The binder covered a patch of the target where two short strands met at a loop, with helices on either side. The middle of the patch was largely nonpolar, and its edges carried both acidic and basic side chains. The target was the UPF0102 protein GX547_04540 from a Phycisphaerae bacterium, or possibly one domain of it, and the binder was a nanobody (VHH).

Target sequence: MPKRQARACLPEKATLGHAPHSTREYGDKGERLAETYLKRRGLKLVARGFVTPVGEIDLIVRDGDTVVFVEVKTRRSRQFADPQESVGAVKQRKMRRCAEWFLRQRNWTDRPCRFDVIGIVLPDEGEPEIEHFADAFQPKY

Starting nanobody: QVQLQESGGGLVQAGGSLRLSCAASGNISPNDIFGWYRQAPGKEREFVAAIGRYDRTNYADSVKGRFTISRDNAKNTVYLQMNSLKPEDTAVYYCASKDLRYWGQGTQVTVSS

Modelled complex:
């Protein structure tokens, strides 16, 4: 099955004010870092933490006319190898359903869209690392 | 399996308030998404509000600013605070969970003009 690999950005380090102490704090911190990263690249925030009865999307941004649905994956530690961030088939289906809900609700079904993944490593000490995988998986027709 | 039981419906004057409760039992996780739907006579069931992980919320445009969804994980209960009620809010309100697989029996809300 061909998987279109997104263009990966070089890791970008961001300054952390305080190390997170819980899974919820880690998720919140990671999403804020991802949001800041995307804004610096000229993308405009549309929604954060978008929830529907059929799924959730961490961030929704615009890249011009393109609606970008973003999954943020936050981890505490660096892995030995530089892993490719991926989203499993079940999560992909939920994200597609949730994105469809969003696009219909906004009457934006005619706009192009894509699905991005942002991987963030938030070590207890040291600089966070950010990797952006644009167009990490395809929308369904 | 999951069981959902709504309560708190009733008759209220326009401009008034009601708080609906949805007691959940069974295999429940703090990461489960809960939603409120409503169905007026002769109309299709429509989305009202949802709450997901980290207590993130979403609302239908028709209720945004007037309704608030919340939950108490210690009691496994989801709430819908309905303020500034209008006759158009008259409906049976349903709680749903687990990707819309489980539904409560519904509670009637009637808003008189």
């Amino acid at each position: 099955m061909p998987k279109r690999q997104a263009r990966a950005c070089l890791p970008e380090k961001a300054t952390l004010g305080h190390a997170p102490h819980s899974t919820r704090e880690y998720g919140d911190k990671g999403e804020r870092l991802a949001e800041t990263y995307l804004k610096r690249r000229g993308l405009k925030l549309v929604a954060r933490g978008f929830v529907t009865p059929v799924g959730e999307i961490d961030l929704i941004v615009r890249d011009g006319d393109t609606v970008v649905f973003v999954e943020v994956k936050t981890r505490r530690s660096r892995q030995f190898a530089d892993p490719q961030e991926s989203v499993g088939a079940v999560k992909q289906r939920k994200m597609r359903r949730c994105a469809e809900w969003f696009l219909r609700q906004r009457n934006w079904t005619d706009r192009p869209c894509r699905f991005d993944v942002i991987g963030i490593v938030l070590p207890d000490e040291g600089e966070p690392e950010i990797e952006h995988f644009a167009d990490a998986f395809q929308p369904k027709y | 399996q999951v069981q959902l039981q709504e309560s708190g419906g009733g008759l209220v004057q326009a401009g008034g308030s009601l708080r609906l409760s949805c007691a959940a039992s069974g295999n429940i996780s703090p990461n489960d998404i809960f939603g409120w739907y409503r169905q007026a006579p002769g109309k299709e069931r429509e989305f009202v509000a949802a709450i997901g992980r980290y207590d993130r919320t979403n609302y239908a445009d028709s209720v945004k600013g007037r309704f608030t969804i919340s939950r108490d994980n210690a009691k496994n209960t989801v709430y819908l605070q309905m303020n500034s009620l209008k006759p158009e809010d008259t409906a049976v309100y349903y709680c749903a969970s687990k990707d819309l697989r489980y539904w409560g029996q519904g509670t009637q809300v009637t808003v008189s003009s």

Residues are numbered sequentially along each chain, without an antibody numbering scheme. Every structure and every effect on binding described here was computed, not measured.

The target's Val51, Pro53 and Val54 formed the middle of the patch, with Glu31, Glu56 and Asp58 nearby and Arg24, Lys94, Arg97 and Trp101 on the flanking helices. Each trial mutated the best nanobody so far, called the incumbent, and was compared with it.

## Trial 1: N58I

The predicted interaction with the target suffered greatly under N58I. The binder's Asn58, in CDR2, had rested against the target's Val51 and hydrogen-bonded to its backbone. Isoleucine has no polar side-chain group to make that bond, a plausible cause, although the variant could not be placed reliably on the target. The starting design remained the incumbent.

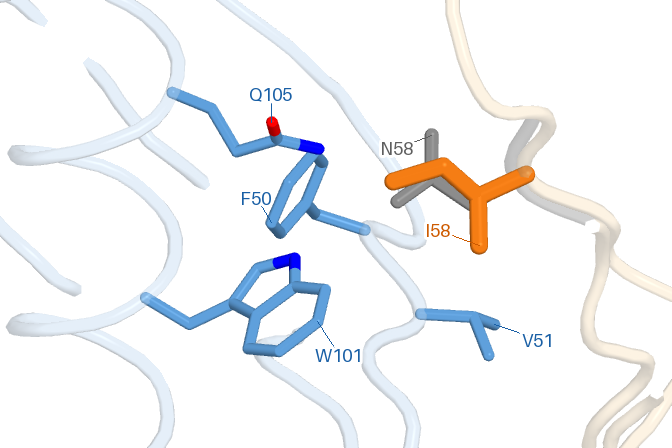
N58I near the target's Phe50, Val51, Trp101 and Gln105, with the old side chain gray, the new one orange and target residues blue. Dashes in these pictures mark polar contacts in a single prediction; the text follows the consensus of the predictions, so the two can differ.

## Trial 2: T57M

T57M probably left affinity for the target about the same. The binder's Thr57, in CDR2, only grazed the target's Val51, and the longer methionine did no more. The mutation was not kept.

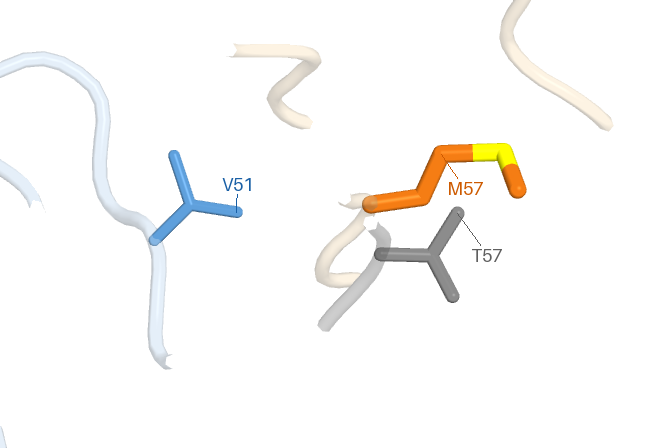
T57M beside the target's Val51.

## Trial 3: Y54R

The Y54R variant was predicted to be a stronger binder than the incumbent. In CDR2, the binder's Tyr54 had simply lain against the target's Arg24. Arginine kept that contact, added a backbone hydrogen bond to the same residue, packed against the target's Gly27 and formed salt bridges with its Asp28 and Glu31. A long, positive side chain apparently suited this acidic stretch of helix. The variant became the incumbent.

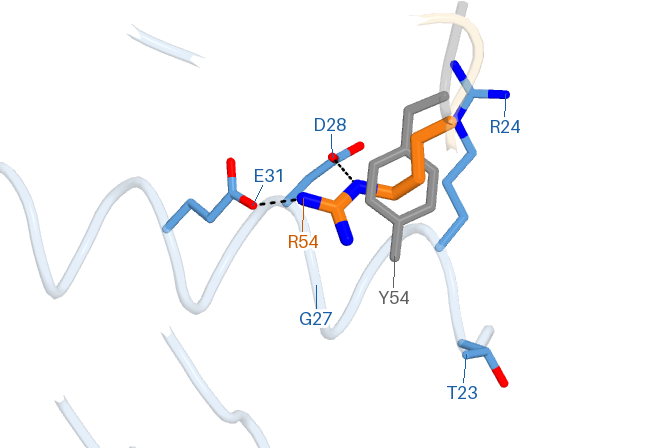
Y54R with the target's Arg24, Gly27, Asp28 and Glu31.

## Trial 4: R56F

R56F probably made little difference to binding. The binder's Arg56, in CDR2, had touched the target's Gly49 and formed salt bridges with its Glu31, Glu56 and Asp58. Phenylalanine gave up those charge pairs and lay against the target's Arg48 and Gly49.

Meanwhile, the binder's Arg53 picked up Glu31 and Glu56, and its Asn58 gained a hydrogen bond to the target's Gln105. These gains may have offset the losses, which also included the backbone hydrogen bond of the binder's Arg54. The incumbent stayed.

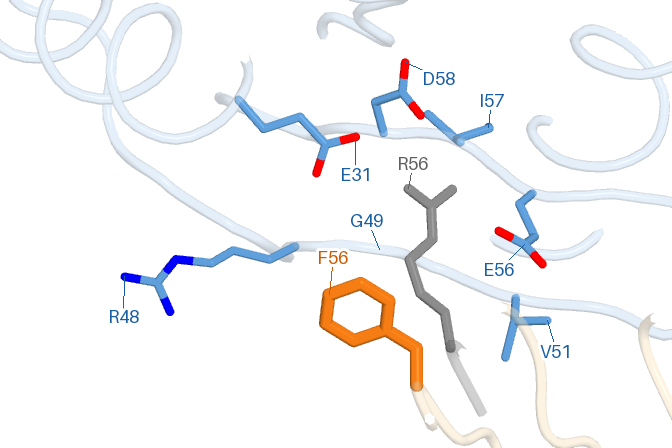
R56F among the target's Glu31, Arg48, Gly49, Glu56 and Asp58.

## Trial 5: I33N and T57A

With I33N and T57A, predicted engagement of the target waned. The binder's Ile33, in CDR1, had nestled against the target's Val51, Pro53, Gly55 and Glu56. Asparagine hydrogen-bonded to the backbone of the target's Thr52 and Gly55, but of the old packing it retained only Pro53. The binder's Ala57 grazed Val51 as threonine had. Lost nonpolar contact at position 33 seemed the likelier cause, though the mutations were not separated. Both were dropped.

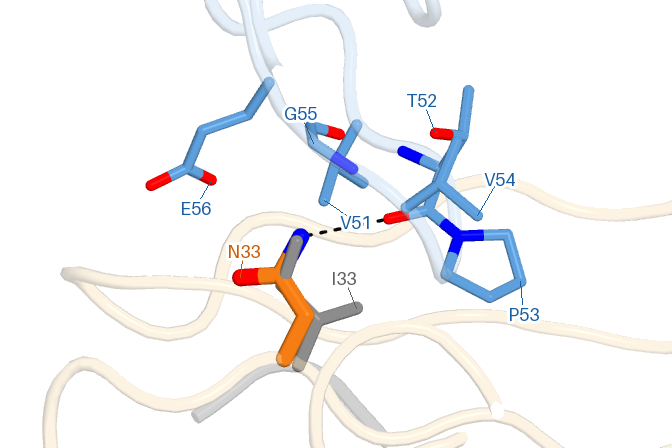
I33N against the target's stretch from Val51 to Glu56.

## Trial 6: G52H and R53N

Incorporating G52H and R53N, both in CDR2, was expected to reduce affinity sharply. The binder's Gly52 had sat at the edge of contact with the target's Val51 and Glu56. Its Arg53 had made a backbone hydrogen bond to Glu56 and a salt bridge with the target's Asp58, while lying close to the like-charged Lys91 of the target.

No dependable pose emerged for the variant. Histidine may have been too large for a place held by glycine, but either mutation could have contributed, and neither was kept.

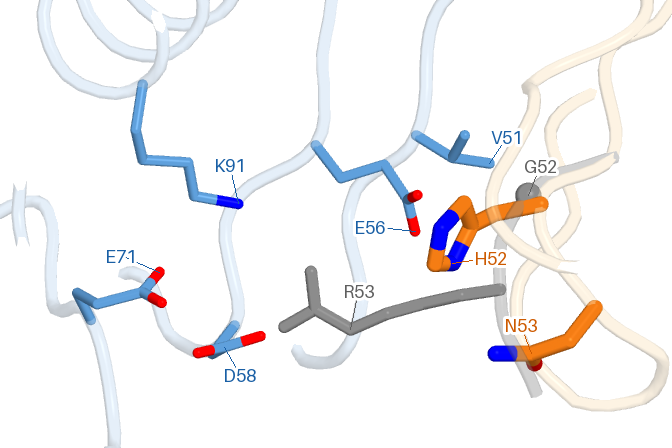
G52H and R53N laid onto the earlier design's pose, near the target's Val51, Glu56, Asp58 and Lys91.

## Trial 7: N58F

The modelled interaction between the target and the N58F variant suffered badly. Like isoleucine, phenylalanine could not replace the hydrogen bond from the binder's Asn58 to the backbone of the target's Val51, and again the placement was uncertain. This strengthened the inference that nonpolar bulk was a poor substitute here. Asn58 was retained.

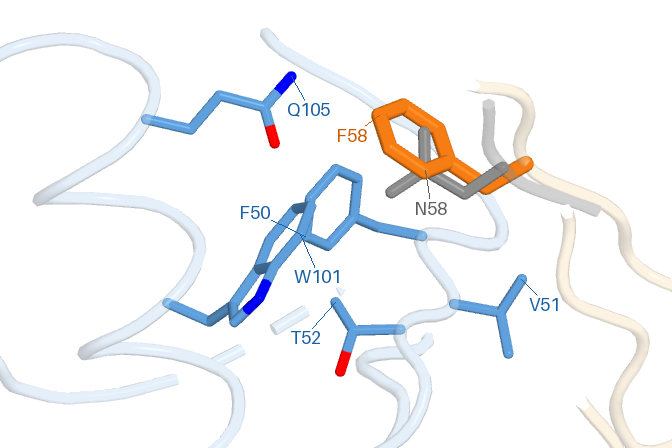
N58F near the target's Phe50, Val51, Trp101 and Gln105.

## Trial 8: N58H and L100Y

N58H with L100Y probably lowered affinity a great deal. The binder's His58 packed against the target's Phe50 and Val51 and hydrogen-bonded to its Gln105, but lacked the bond to the Val51 backbone. In CDR3, Tyr100 covered the target's Pro53 and Val54, as leucine had.

The binder's Ile33 also lost touch with Val51, and its Ala50 with Pro53. The larger rings may have disturbed the central fit, though their separate effects were unknown. The incumbent was unchanged.

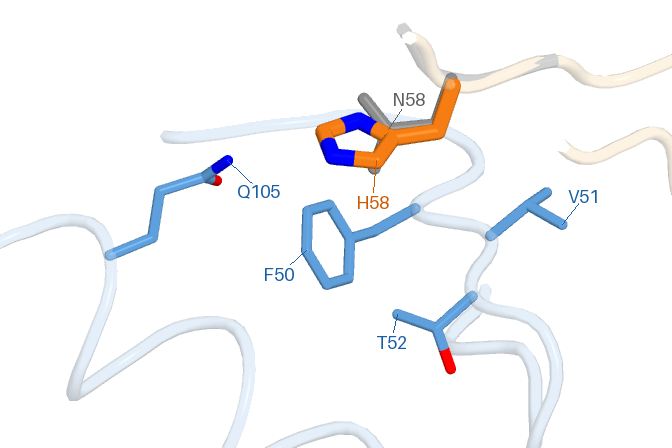
N58H with the target's Phe50, Val51, Thr52 and Gln105.

## Trial 9: R53F and D55A

The variant carrying R53F and D55A was predicted to be by far the weaker binder. The binder's Phe53 kept the backbone hydrogen bond to the target's Glu56 but lost the salt bridge with its Asp58. Also in CDR2, Asp55 had paired with the target's Arg24, whereas alanine made no lasting contact. Either lost charge pair, or an aromatic ring in polar surroundings, could have been responsible. Neither mutation went forward.

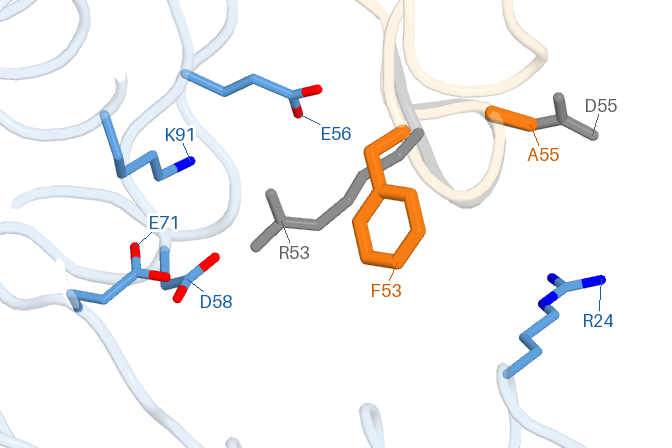
R53F and D55A near the target's Arg24, Glu56, Asp58 and Lys91.

## Trial 10: I33L and L100F

I33L with L100F probably impaired binding severely. The binder's Leu33 touched the target's Pro53 and Val54, giving up isoleucine's contacts with Val51, Gly55 and Glu56. Its Phe100 met the same target residues as leucine had, Pro53 and Val54, while its Ala50 came away from the target's Thr52 and Pro53. Both replacements were hydrophobic, which suggested that shape mattered around this loop. The pair was discarded.

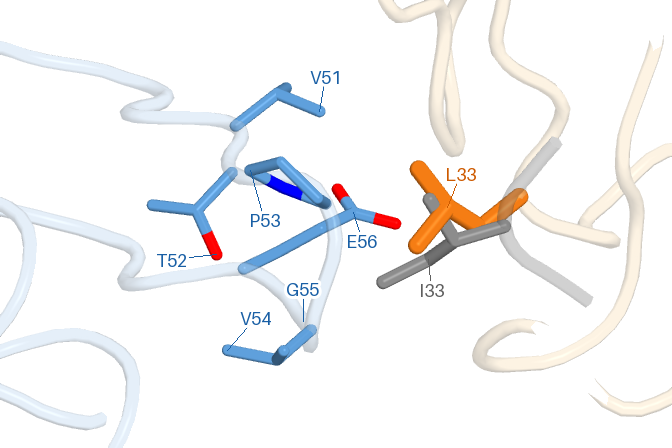
I33L against the target's stretch from Val51 to Glu56.

## Trial 11: G52R

Computed engagement of the target fell steeply with G52R, and the variant had no trustworthy pose. The binder's Gly52 had only brushed the target's Val51 and Glu56, yet changing it alone was enough to cause the drop. There may have been no room for a large side chain, or CDR2 may have needed glycine's backbone flexibility. Glycine stayed.

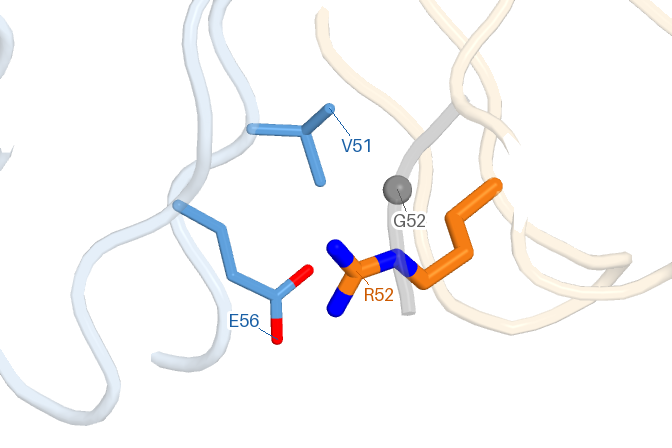
G52R beside the target's Val51 and Glu56.

## Trial 12: R53Q and D99E

Incorporating R53Q and D99E was expected to boost affinity. The binder's Gln53 kept the backbone hydrogen bond to the target's Glu56 and packed against that residue. It gave up the salt bridge with the target's Asp58, but also ended the like-charge encounter with its Lys91. In CDR3, Asp99 had paired with the target's Arg97. The longer glutamate paired with the target's Lys94 instead, and packed against both Lys94 and Val54.

Relief of repulsion and added packing may both have helped, but neither mutation was tested alone. Both were carried forward in the new incumbent.

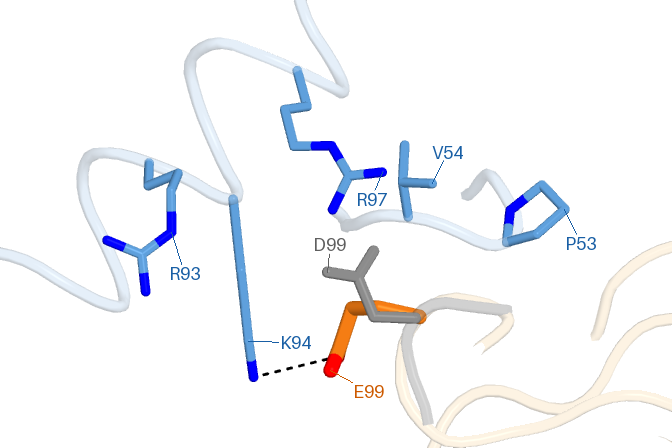
D99E with the target's Val54, Lys94 and Arg97.

## Trial 13: A50V

The predicted interaction with the target was essentially unaffected by A50V. The binder's Ala50, in CDR2, lay against the target's Thr52 and Pro53, and valine extended that contact to Val51. The extra bulk was apparently accommodated without benefit, and alanine was kept.

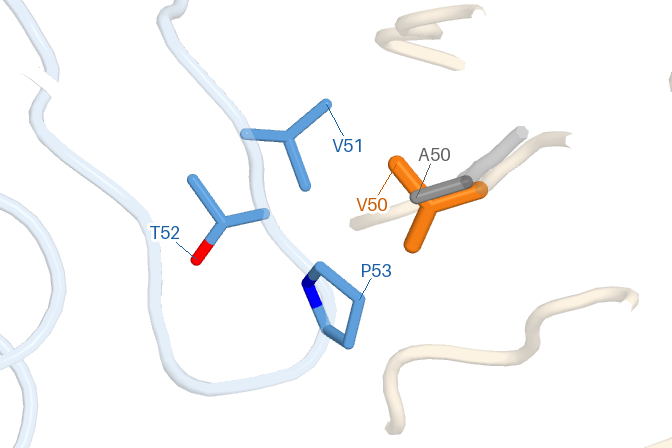
A50V against the target's Val51, Thr52 and Pro53.

## Trial 14: T57V

T57V probably did not alter affinity appreciably. Valine has nearly the shape of threonine without its hydroxyl, and it too only skimmed the target's Val51. As with methionine, the result suggested that the binder's position 57 contributed little. The incumbent stood.

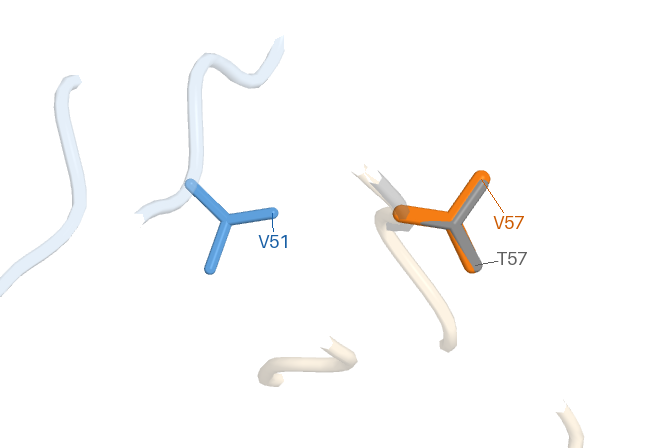
T57V beside the target's Val51.

## Trial 15: G52L and R54Y

The variant with G52L and R54Y was modelled as a much weaker binder than the incumbent, and its position on the target was unresolved. Restoring tyrosine at the binder's position 54 removed the charge that had paired with the target's Asp28 and Glu31. Tyrosine had been compatible with a pose in the starting design, however, whereas every replacement of the binder's Gly52 came with an uncertain one. Leucine was therefore the likelier source of that uncertainty. Neither mutation was kept.

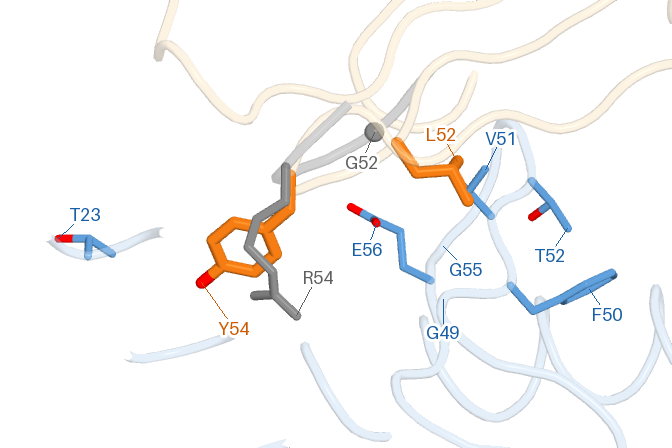
G52L and R54Y laid onto the earlier design's pose, near the target's Thr23, Val51, Thr52 and Glu56.

## What the predictions favored

The best design came from trial 12 and carried R53Q, Y54R and D99E. It was predicted to bind far better than the starting nanobody, with moderate confidence in its interface.

Final nanobody: QVQLQESGGGLVQAGGSLRLSCAASGNISPNDIFGWYRQAPGKEREFVAAIGQRDRTNYADSVKGRFTISRDNAKNTVYLQMNSLKPEDTAVYYCASKELRYWGQGTQVTVSS

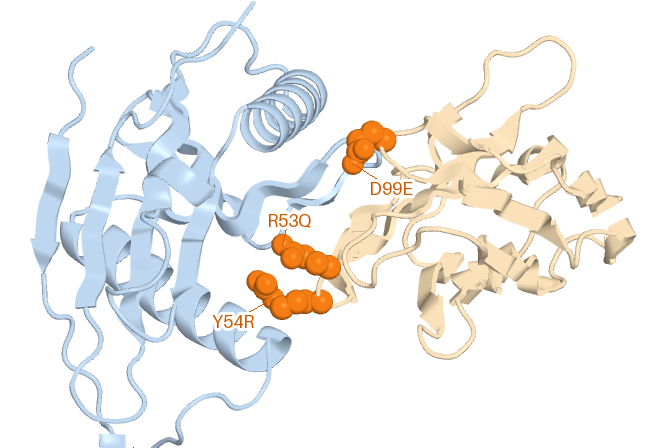
The final complex, with the target pale blue, the binder pale orange and the side chains that differ from the start as orange spheres.

At the centre, the predictions favored closely fitted nonpolar side chains around the target's Pro53: the binder's Ile33, Leu100 and a small residue at 50, alongside framework Tyr37 and Phe47, which were never varied. They also favored the binder's Asn58, bonded to the backbone of the target's Val51, and glycine at position 52.

At the edges, they favored complementary charges, with the binder's Arg54 facing the target's Asp28 and Glu31, and its Asp55 facing Arg24. Neutral Gln53 and the longer acidic Glu99, which reached the target's Lys94, were favored as a pair. Binder positions 56 and 57 tolerated the single mutations tried there.

The changes to avoid, on these predictions, were bulky side chains at binder position 52 and replacements at 58 that lost the backbone hydrogen bond. With less certainty, because they came only in pairs, the same held for replacing Ile33, putting an aromatic ring at 53 or 100, and removing the charge at 55.